# Editing an antibody Fv against a dihydrolipoamide acyltransferase

The target was a dihydrolipoamide acyltransferase from Bacteroidia.

Target sequence: MALKEGLTATQEMIVGEQNTAKYHGSGKLDVYATPAMVAFMEGTAVACIDADLEEGMDSVGIQIDTKHIKASKLGAKITCTAKLVKVDGKKLSFEIEASDEDGQIGSAFHVRYIIDPVKFMSRL

Starting Fv: VH: QLQLQESGPGLVKPSETLTLTCTVSGGDQNNPHVKYVWIRQPPGKGLEWIGHITAGGIIAYNPSLKSRVTVSVDTSKNQFSLKLNSVAATDTALYYCARMLRGSTRKPKQIWGQGTLVTVSS VL: QSALTQPASVSGSPGQSITISCTGTSSDVGKFKRVSWYQQHPGKAPELMIYKNKRRGSGVSDRFSGSKSGNTASLTISGLQAEDEADYYCSSGSGSTEWVFGGGTKLTVL

Predicted structure:
Amino acid sequence: MALKEGLTATQEMIVGEQNTAKYHGSGKLDVYATPAMVAFMEGTAVACIDADLEEGMDSVGIQIDTKHIKASKLGAKITCTAKLVKVDGKKLSFEIEASDEDGQIGSAFHVRYIIDPVKFMSRL
Amino acid sequence: QLQLQESGPGLVKPSETLTLTCTVSGGDQNNPHVKYVWIRQPPGKGLEWIGHITAGGIIAYNPSLKSRVTVSVDTSKNQFSLKLNSVAATDTALYYCARMLRGSTRKPKQIWGQGTLVTVSS
Amino acid sequence: QSALTQPASVSGSPGQSITISCTGTSSDVGKFKRVSWYQQHPGKAPELMIYKNKRRGSGVSDRFSGSKSGNTASLTISGLQAEDEADYYCSSGSGSTEWVFGGGTKLTVL
């Protein structure tokens, strides 16, 4: 099955201490850290395409434009959905939304590039 | 050497909550991509995935168990747990815990506990 | 409803090749992507034999091979041996979803 626009993936997580602004040093509060949300959004995009990549290929993130519009408590359940909205050669564009139990907490536009991991690592 | 051991009651009454704990000994506990998994097997029947949680907090549950299931991890105690609410006779099974490491190109590592039998009976 | 279908049993003689099938539904796109196969001997925990449709797990003999075409995955065991007698489970999931197991297949070596 090849990559097709419209692929989606949804993941859930529980905000633990390691996911808080206090832990990340990106703030002092026990609330869901923006960098933790961004990592979860990116991981959800990875999950969205994982089964449809050609064998032996991976992707790397090259852009993520994120808004984090609502705080979530320690212990909150976060739901993230990523949708593949454009396939342009090796360049993949995603729309991503995150919510807690009370509604939307953030969104992102994300771009990934398909790579051969062996070749990619050898050129570093 | 990495080992997993299930612990919890062998007998639970219908409508009560089943709680099982899996203790992880040995190994590296710091990888956020490690999955802590619960699987069960009714006597004489097949395997059924219950749910998992990663060290990083990502969860997934079997839809057929709906909202009865909670999986949690306590890294300070090297433990992860299963909570199953409102049990019935059909929840009688051998319960396994497992630790699975995700990887894109490396062979997966899976370590399973030996299983613990839970009987739901009045 | 959306389940992985396996035959209840298969049998073969020592030295033969056998194939166990695992079929998902065509409408269940997110659930039949990367298939794993597990072997379970009586009284023991399952052991991963095949992952990502065709990759062998650690220490798994090359007599075990996996393949997938459309909604059907296959586990083939060549050079059948007595110790291959066990229950075999396929499982499937995607990067974003839960694992589903097939109902299991009992392999008997005659």
């Amino acid at each position: 099955m090849a990559l097709k626009e419209g692929l989606t993936a949804t993941q859930e997580m529980i905000v633990g201490e390691q996911n808080t602004a206090k832990y990340h040093g990106s703030g002092k509060l026990d609330v869901y850290a923006t960098p933790a949300m961004v990592a979860f959004m990116e991981g959800t995009a990875v999950a969205c395409i994982d089964a449809d990549l050609e064998e032996g290929m991976d992707s790397v993130g090259i852009q993520i434009d994120t808004k984090h519009i609502k705080a979530s408590k320690l212990g909150a359940k976060i739901t993230c959905t990523a949708k593949l909205v454009k396939v342009d050669g090796k360049k993949l564009s995603f729309e991503i939304e995150a919510s807690d139990e009370d509604g939307q907490i953030g969104s992102a536009f994300h771009v990934r590039y398909i790579i051969d991991p062996v070749k990619f690592m050898s050129r570093l | 050497q990495l080992q997993l051991q299930e612990s919890g009651p062998g007998l639970v009454k219908p409508s009560e909550t089943l709680t099982l704990t899996c203790t992880v000994s040995g190994g590296d506990q710091n990888n956020p991509h490690v999955k802590y998994v619960w699987i069960r097997q009714p006597p004489g029947k097949g395997l059924e995935w219950i749910g998992h949680i990663t060290a990083g907090g990502i969860i997934a549950y079997n839809p057929s168990l709906k909202s009865r299931v909670t999986v949690s991890v306590d890294t300070s105690k090297n433990q992860f747990s299963l909570k199953l609410n409102s049990v019935a006779a059909t929840d009688t099974a051998l319960y396994y815990c497992a630790r699975m490491l995700r990887g894109s190109t490396r062979k997966p590592k899976q370590i399973w506990g030996q299983g613990t039998l839970v009987t739901v009976s009045s | 409803q959306s389940a992985l279908t396996q035959p209840a049993s298969v049998s073969g003689s020592p030295g033969q090749s056998i194939t166990i099938s695992c079929t998902g539904t065509s409408s269940d796109v997110g659930k039949f992507k990367r298939v794993s196969w597990y072997q379970q001997h009586p009284g023991k925990a399952p052991e991963l034999m095949i992952y990502k449709n065709k990759r062998r797990g650690s220490g798994v003999s090359d007599r075990f091979s996996g393949s997938k075409s459309g909604n059907t995955a296959s586990l083939t065991i060549s050079g059948l041996q007595a110790e291959d007698e066990a229950d075999y489970y396929c499982s499937s999931g995607s990067g974003s979803t839960e694992w589903v197991f097939g109902g299991g297949t009992k392999l008997t070596v005659l």

The structures and effects on binding described here were all computed, so they are best read as plausible estimates and not as measurements.

## Step 1: VH G57V

The first edit was VH G57V in CDR-H2 (numbering is sequential along each chain). The glycine shared a backbone-to-backbone hydrogen bond with target I14.

Predicted affinity was far lower, and the starting design remained the current lead. The Fv could no longer be placed on the target with confidence, so there were no new contacts to inspect. Valine branches right next to the main chain, which may have made the backbone geometry needed for this pairing hard to reach.

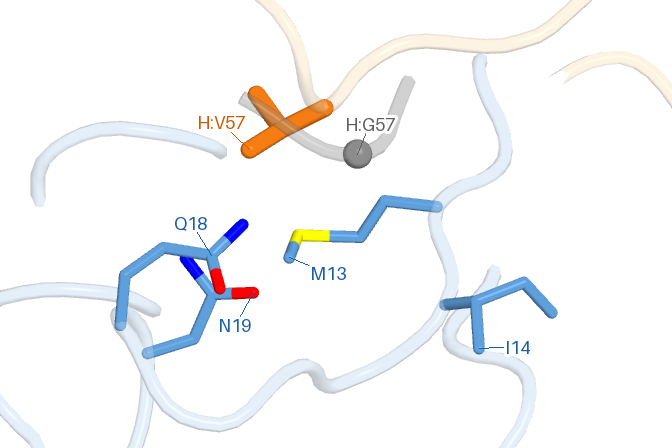
VH G57V beside target M13, I14, Q18 and N19, with the old side chain in gray, the new one in orange and target residues in blue. The close-ups each come from a single predicted structure, whose polar contacts are dashed; only those that persist from model to model count as bonds in the text.

## Step 2: VL G95R

VL G95R put a long, positively charged side chain into CDR-L3, where the glycine had only grazed target D50.

This design was expected to be a stronger binder and became the current lead. The Fv shifted on the target, but the arginine made no consistent contact in this model, so direct interactions did not explain the gain.

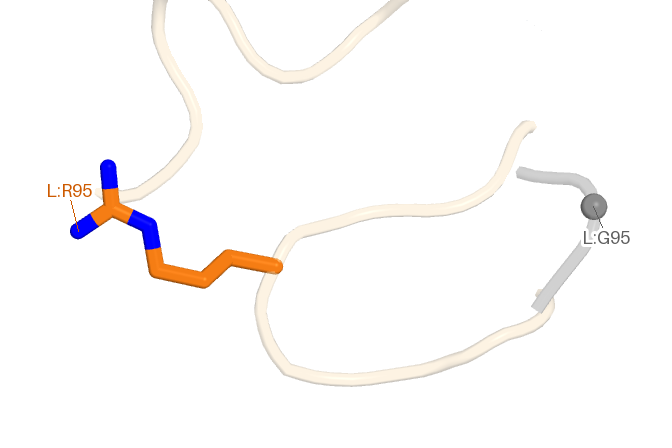
VL G95R, with the old binder laid onto the new pose and no target residue near enough to draw.

## Step 3: VH G56N and G57N

VH G56N and G57N replaced adjacent glycines in CDR-H2. Their backbones had been hydrogen-bonded to target N19 and to the main chain of target I14, respectively.

Predicted affinity was higher, and both edits were carried forward. The pose moved again, and both backbone bonds survived. VH N57 added side-chain hydrogen bonds to target Q18, N19 and the I14 backbone. Asparagine is unbranched at its β-carbon and adopts glycine-like conformations more readily than most residues, which may be why it fitted where valine had not. The new bonds came from VH N57, although neither edit was tested alone.

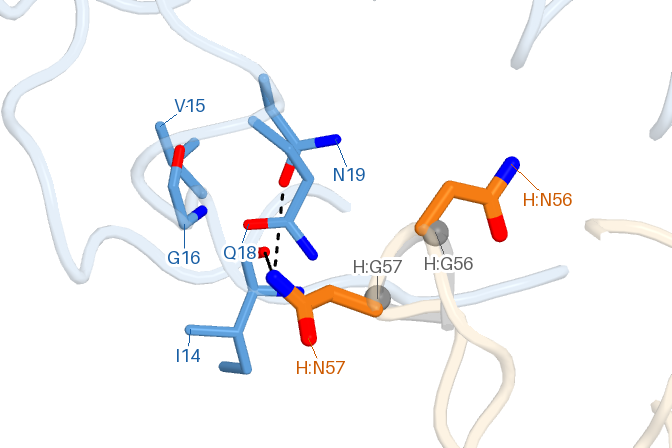
VH G56N and G57N with target I14, V15, G16, Q18 and N19.

## Step 4: VH I59F, VH T105L and VL T97N

This step combined VH I59F, VH T105L and VL T97N. VH I59 had paired its backbone with target E12 and rested against target E12 and I14. VH T105, in CDR-H3, had only brushed target G56, M57, D58 and P117, while VL T97 lay in glancing contact with target Q11.

The combination was expected to bind more strongly and took over as the current lead. VH F59 kept the backbone bond and spread across target E12, M13, I14 and K77. VH L105 settled against target P117, and VL N97 hydrogen-bonded to target Q11. Elsewhere, VH N57 gained packing with target I14, and VH S104 a hydrogen bond to target D58. Covering more surface with larger hydrophobic side chains plausibly helped, but the credit could not be divided among the three edits.

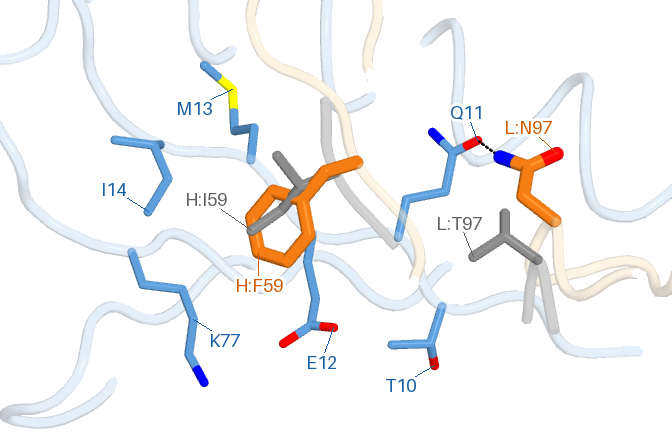
VH I59F and VL T97N with target T10, Q11, E12, M13, I14 and K77.

## Step 5: VH N57Q, VL R55K and VL S96E

Next came VH N57Q, VL R55K and VL S96E. In the current lead, VH N57 paired with and leaned on target I14 while hydrogen-bonding to target N19. VL R55 formed a salt bridge with target E55, and VL S96 bonded to the backbone of target T10.

Predicted affinity was lower, so the edits were dropped. VH Q57 held on to target I14 but lost the bond to N19, and VL E96 found no stable partner. VL K55 preserved the salt bridge. Either missing hydrogen bond could have mattered: glutamine may have been too long, and glutamate cannot donate a hydrogen bond as serine does.

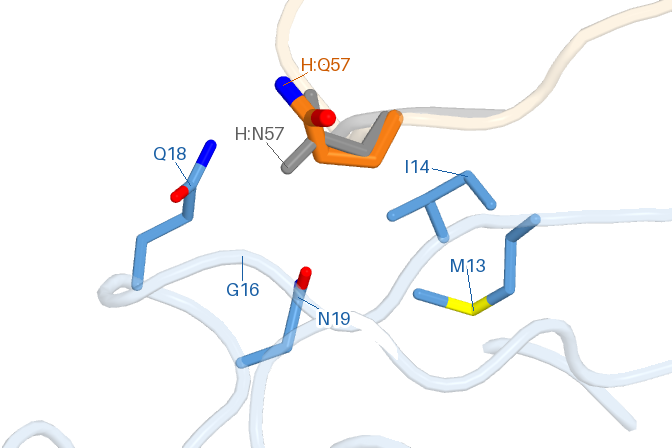
VH N57Q with target M13, I14, G16, Q18 and N19.

## Step 6: VL K31R

VL K31R exchanged one basic residue for another in CDR-L1, where the lysine had no lasting contact with the target.

Predicted affinity was essentially unchanged, and the current lead stood. The arginine also failed to engage, so the swap presumably altered little that the target could sense.

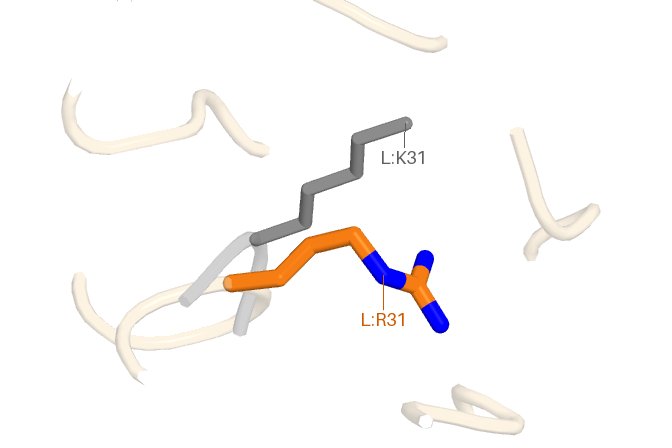
VL K31R, with no target residue close enough to be shown.

## Step 7: VL K33Y, R95W and S96N

VL K33Y, R95W and S96N were made together. VL K33 had lain against target A51 and formed a salt bridge with target D52. By now VL R95 was also engaged, lying along target L7 and C48, hydrogen-bonding to the C48 backbone and pairing with D52. VL S96 bonded to the main chain of target T10.

The result was expected to be a far weaker binder and was discarded. VL Y33 only skimmed target A51, VL W95 had no settled contact, and VL N96 bonded to target Q11 instead. VL R34 lost its packing with target A51, and VL N97 its bond to target Q11. Removing both positive partners of target D52 probably unsettled this side of the interface, although no single edit could be blamed.

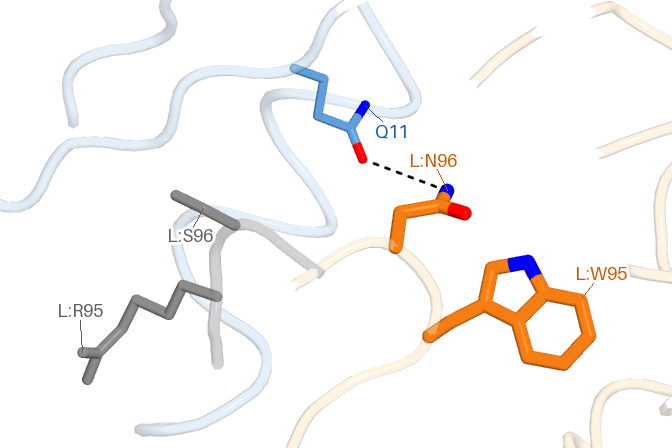
VL R95W and S96N near target Q11, with the old binder superimposed on the new pose.

## Step 8: VL K31R and N97R

VL K31R returned alongside VL N97R. The lysine had no regular partner, whereas the asparagine hydrogen-bonded to target Q11.

The pair lowered predicted affinity and was not kept. VL R31 now formed a salt bridge with target D52, but VL R97 made no steady contact. VL R95 also lost its packing with target L7 and C48, as did VH N57 with target I14. Since VL K31R alone had been neutral, N97R was the likelier cause, perhaps because the longer side chain disturbed the surrounding fit.

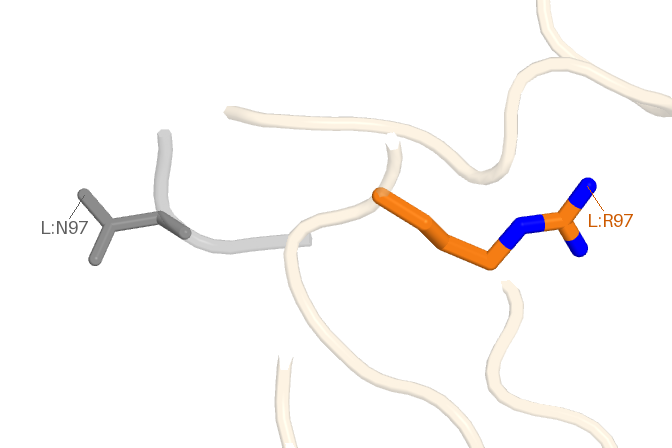
VL N97R, with the old binder overlaid on the new pose and no target residue within drawing range.

## Step 9: VH I58V

VH I58V removed one carbon from a CDR-H2 side chain that sat against target F40.

Expected binding stayed about the same, and the current lead kept its isoleucine. Valine still reached target F40, suggesting that the smaller aliphatic group was enough for this hydrophobic contact.

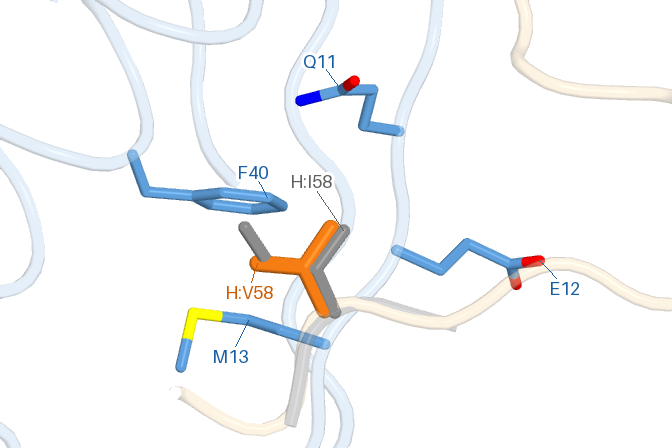
VH I58V with target Q11, E12, M13 and F40.

## Step 10: VL S96N

VL S96N was now tried alone, replacing the serine that bonded to the backbone of target T10.

There was no appreciable change in predicted affinity, and the edit was not adopted. Asparagine, also a hydrogen-bond donor, made the same contact. This pointed toward the two aromatic substitutions as the main source of the loss in step 7.

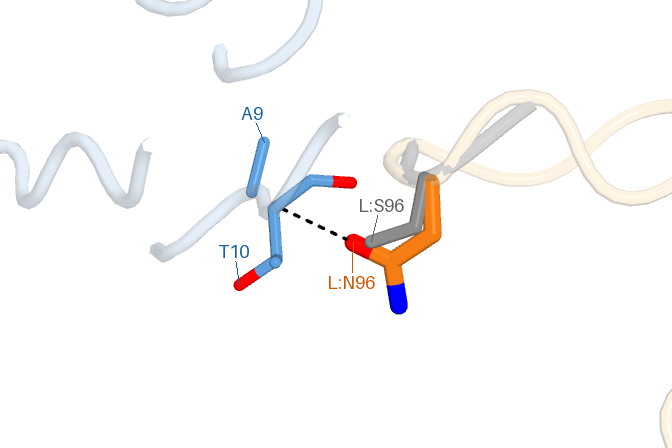
VL S96N beside target A9 and T10.

## Step 11: VH Y36F

VH Y36F removed the hydroxyl from a CDR-H1 tyrosine that had no persistent contact with the target.

The variant was predicted to bind about as well as the current lead, which was retained. Phenylalanine did not engage the target either, so the hydroxyl appeared to contribute little.

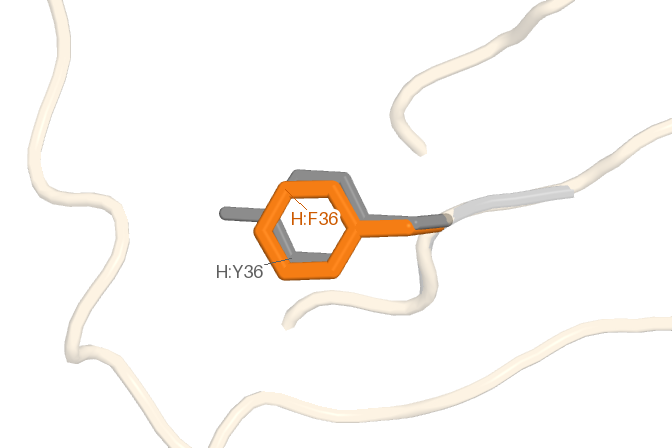
VH Y36F, with no target residue near enough to appear.

## Step 12: VL S96H

VL S96H placed an imidazole ring where serine had bonded to the main chain of target T10.

Predicted affinity held level, and the serine stayed. Histidine preserved the bond and added packing against target A9, while VH N57 gained a hydrogen bond to target Q18. However, VL R95 came away from target L7, and VL N97 lost its bond to target Q11. The gains and losses may have cancelled, or each may have been minor.

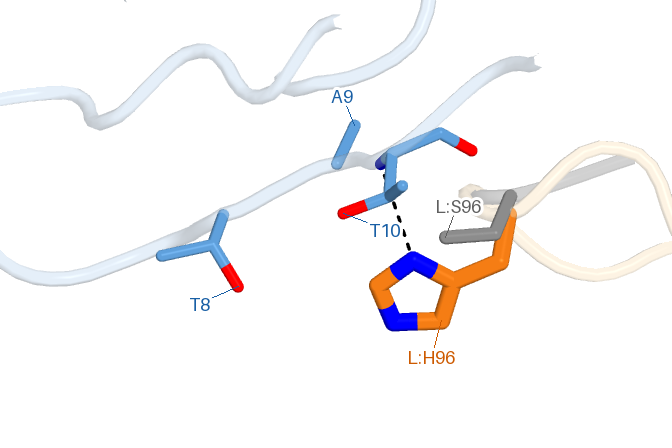
VL S96H with target T8, A9 and T10.

## Step 13: VH I58V and VL R55Q

VH I58V was repeated with VL R55Q. The isoleucine had contacted target F40, and the CDR-L2 arginine had formed a salt bridge with target E55.

This design was expected to be neither stronger nor weaker as a binder, leaving the current lead in place. VH V58 again met target F40, and VL Q55 hydrogen-bonded to target E55. A neutral polar partner apparently sufficed for that glutamate.

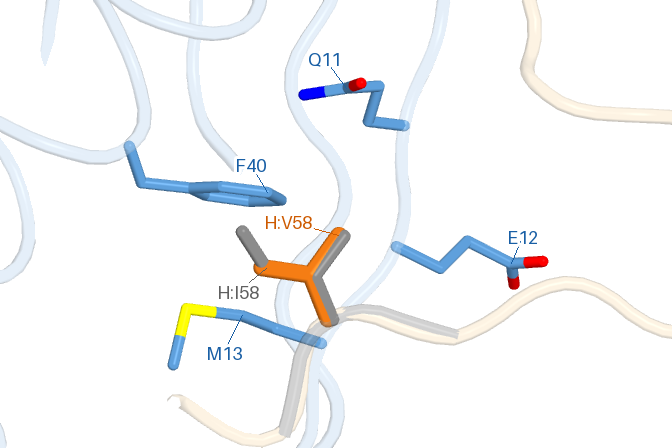
VH I58V near target Q11, E12, M13 and F40.

## Step 14: VH G103T and VL K33L

VH G103T altered a CDR-H3 glycine with no stable target contact. With it, VL K33L replaced the lysine that rested on target A51 and paired with target D52.

Predicted affinity was much the same, and neither edit was carried forward. VH T103 remained unengaged, while VL L33 kept the packing with target A51 and gave up the salt bridge. The lysine's aliphatic stem may therefore have mattered more than its charge, at least while VL R95 was available to meet target D52.

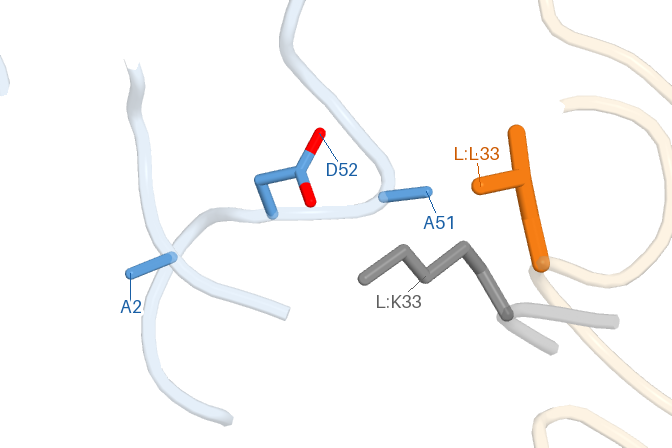
VL K33L with target A2, A51 and D52.

## Step 15: VL K31R and K54S

VL K31R was paired this time with VL K54S. The first lysine had no consistent partner, and the second touched target E55 only lightly.

The edits made no real difference to predicted affinity, so the current lead was unchanged. Neither new residue held a contact, consistent with both positions being peripheral.

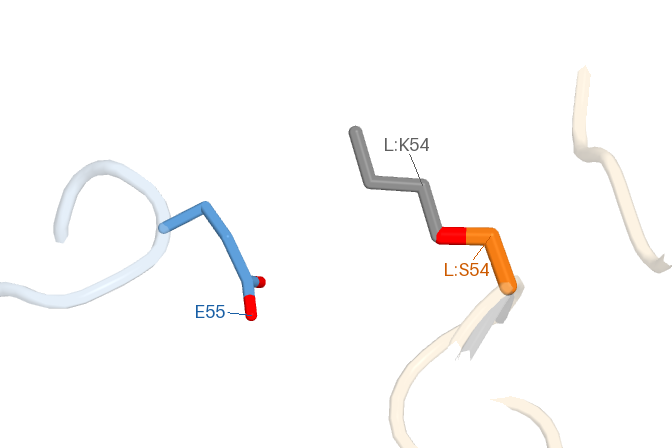
VL K54S near target E55.

## Step 16: VL R95F

VL R95F changed only the arginine that lay against target L7 and C48, bonded to the C48 backbone and formed a salt bridge with target D52.

The variant was expected to be a weaker binder and was set aside. Phenylalanine merely grazed target D50, and neighboring VL S96 lost its bond to target T10. Like tryptophan in step 7, it reproduced none of arginine's contacts, probably because this site suited a flexible stem ending in a charged hydrogen-bond donor.

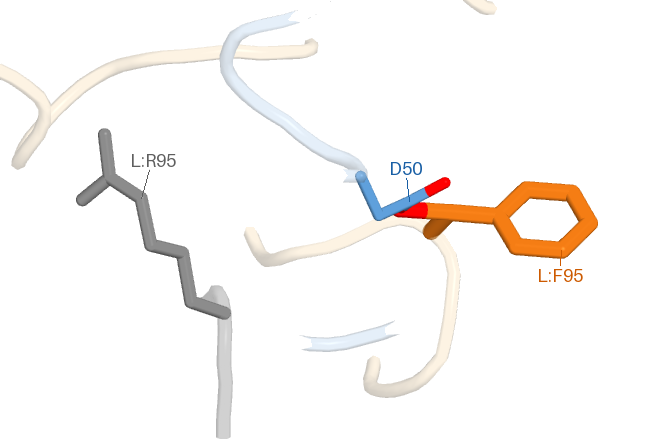
VL R95F near target D50, with the old binder laid onto the new pose.

## The final design

The best design was the one from step 4, carrying VH G56N, G57N, I59F and T105L with VL G95R and T97N. Its predicted affinity was far higher than that of the starting Fv, and its interface was modelled with confidence.

Final Fv: VH: QLQLQESGPGLVKPSETLTLTCTVSGGDQNNPHVKYVWIRQPPGKGLEWIGHITANNIFAYNPSLKSRVTVSVDTSKNQFSLKLNSVAATDTALYYCARMLRGSLRKPKQIWGQGTLVTVSS VL: QSALTQPASVSGSPGQSITISCTGTSSDVGKFKRVSWYQQHPGKAPELMIYKNKRRGSGVSDRFSGSKSGNTASLTISGLQAEDEADYYCSSGSRSNEWVFGGGTKLTVL

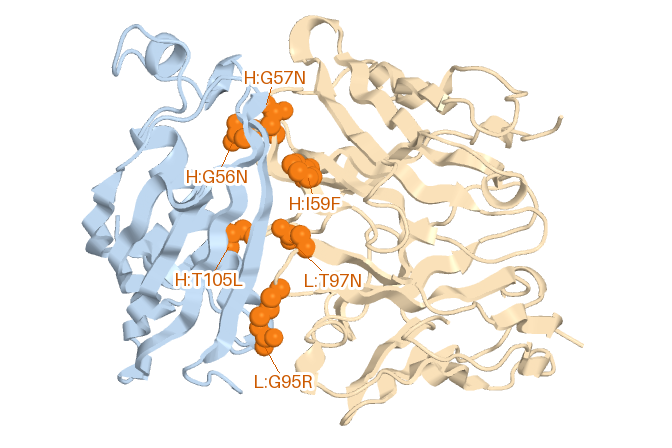
The whole final complex, with the target in pale blue, the binder in pale orange and side chains that differ from the start as orange spheres.

## What this target wants from a binder

The predictions favored a CDR-H2 that paired its backbone with the target strand, through VH 57 to target I14 and VH 59 to target E12. Asparagines at VH 56 and 57 suited the polar patch around target N19, and either isoleucine or valine at VH 58 served for target F40. An aromatic ring at VH 59 over the strand, leucine at VH 105 against target P117 and asparagine at VL 97 beside target Q11 were favored as a group.

On VL, the clearest preference was for arginine at 95, combining packing near target C48 with a salt bridge to target D52. VL 96 accepted serine, asparagine or histidine as a partner for the target T10 backbone. VL R34 paired with target D50 but was never varied. Charge appeared optional at VL 33 and 55, where leucine kept the packing and glutamine a polar contact, respectively.

The predictions argued against valine at VH 57 and aromatic residues at VL 95. Glutamine at VH 57, tyrosine at VL 33, glutamate at VL 96 and arginine at VL 97 also looked worth avoiding, since each lost contacts in a design with lower predicted affinity, although they were tried only in combination with other edits.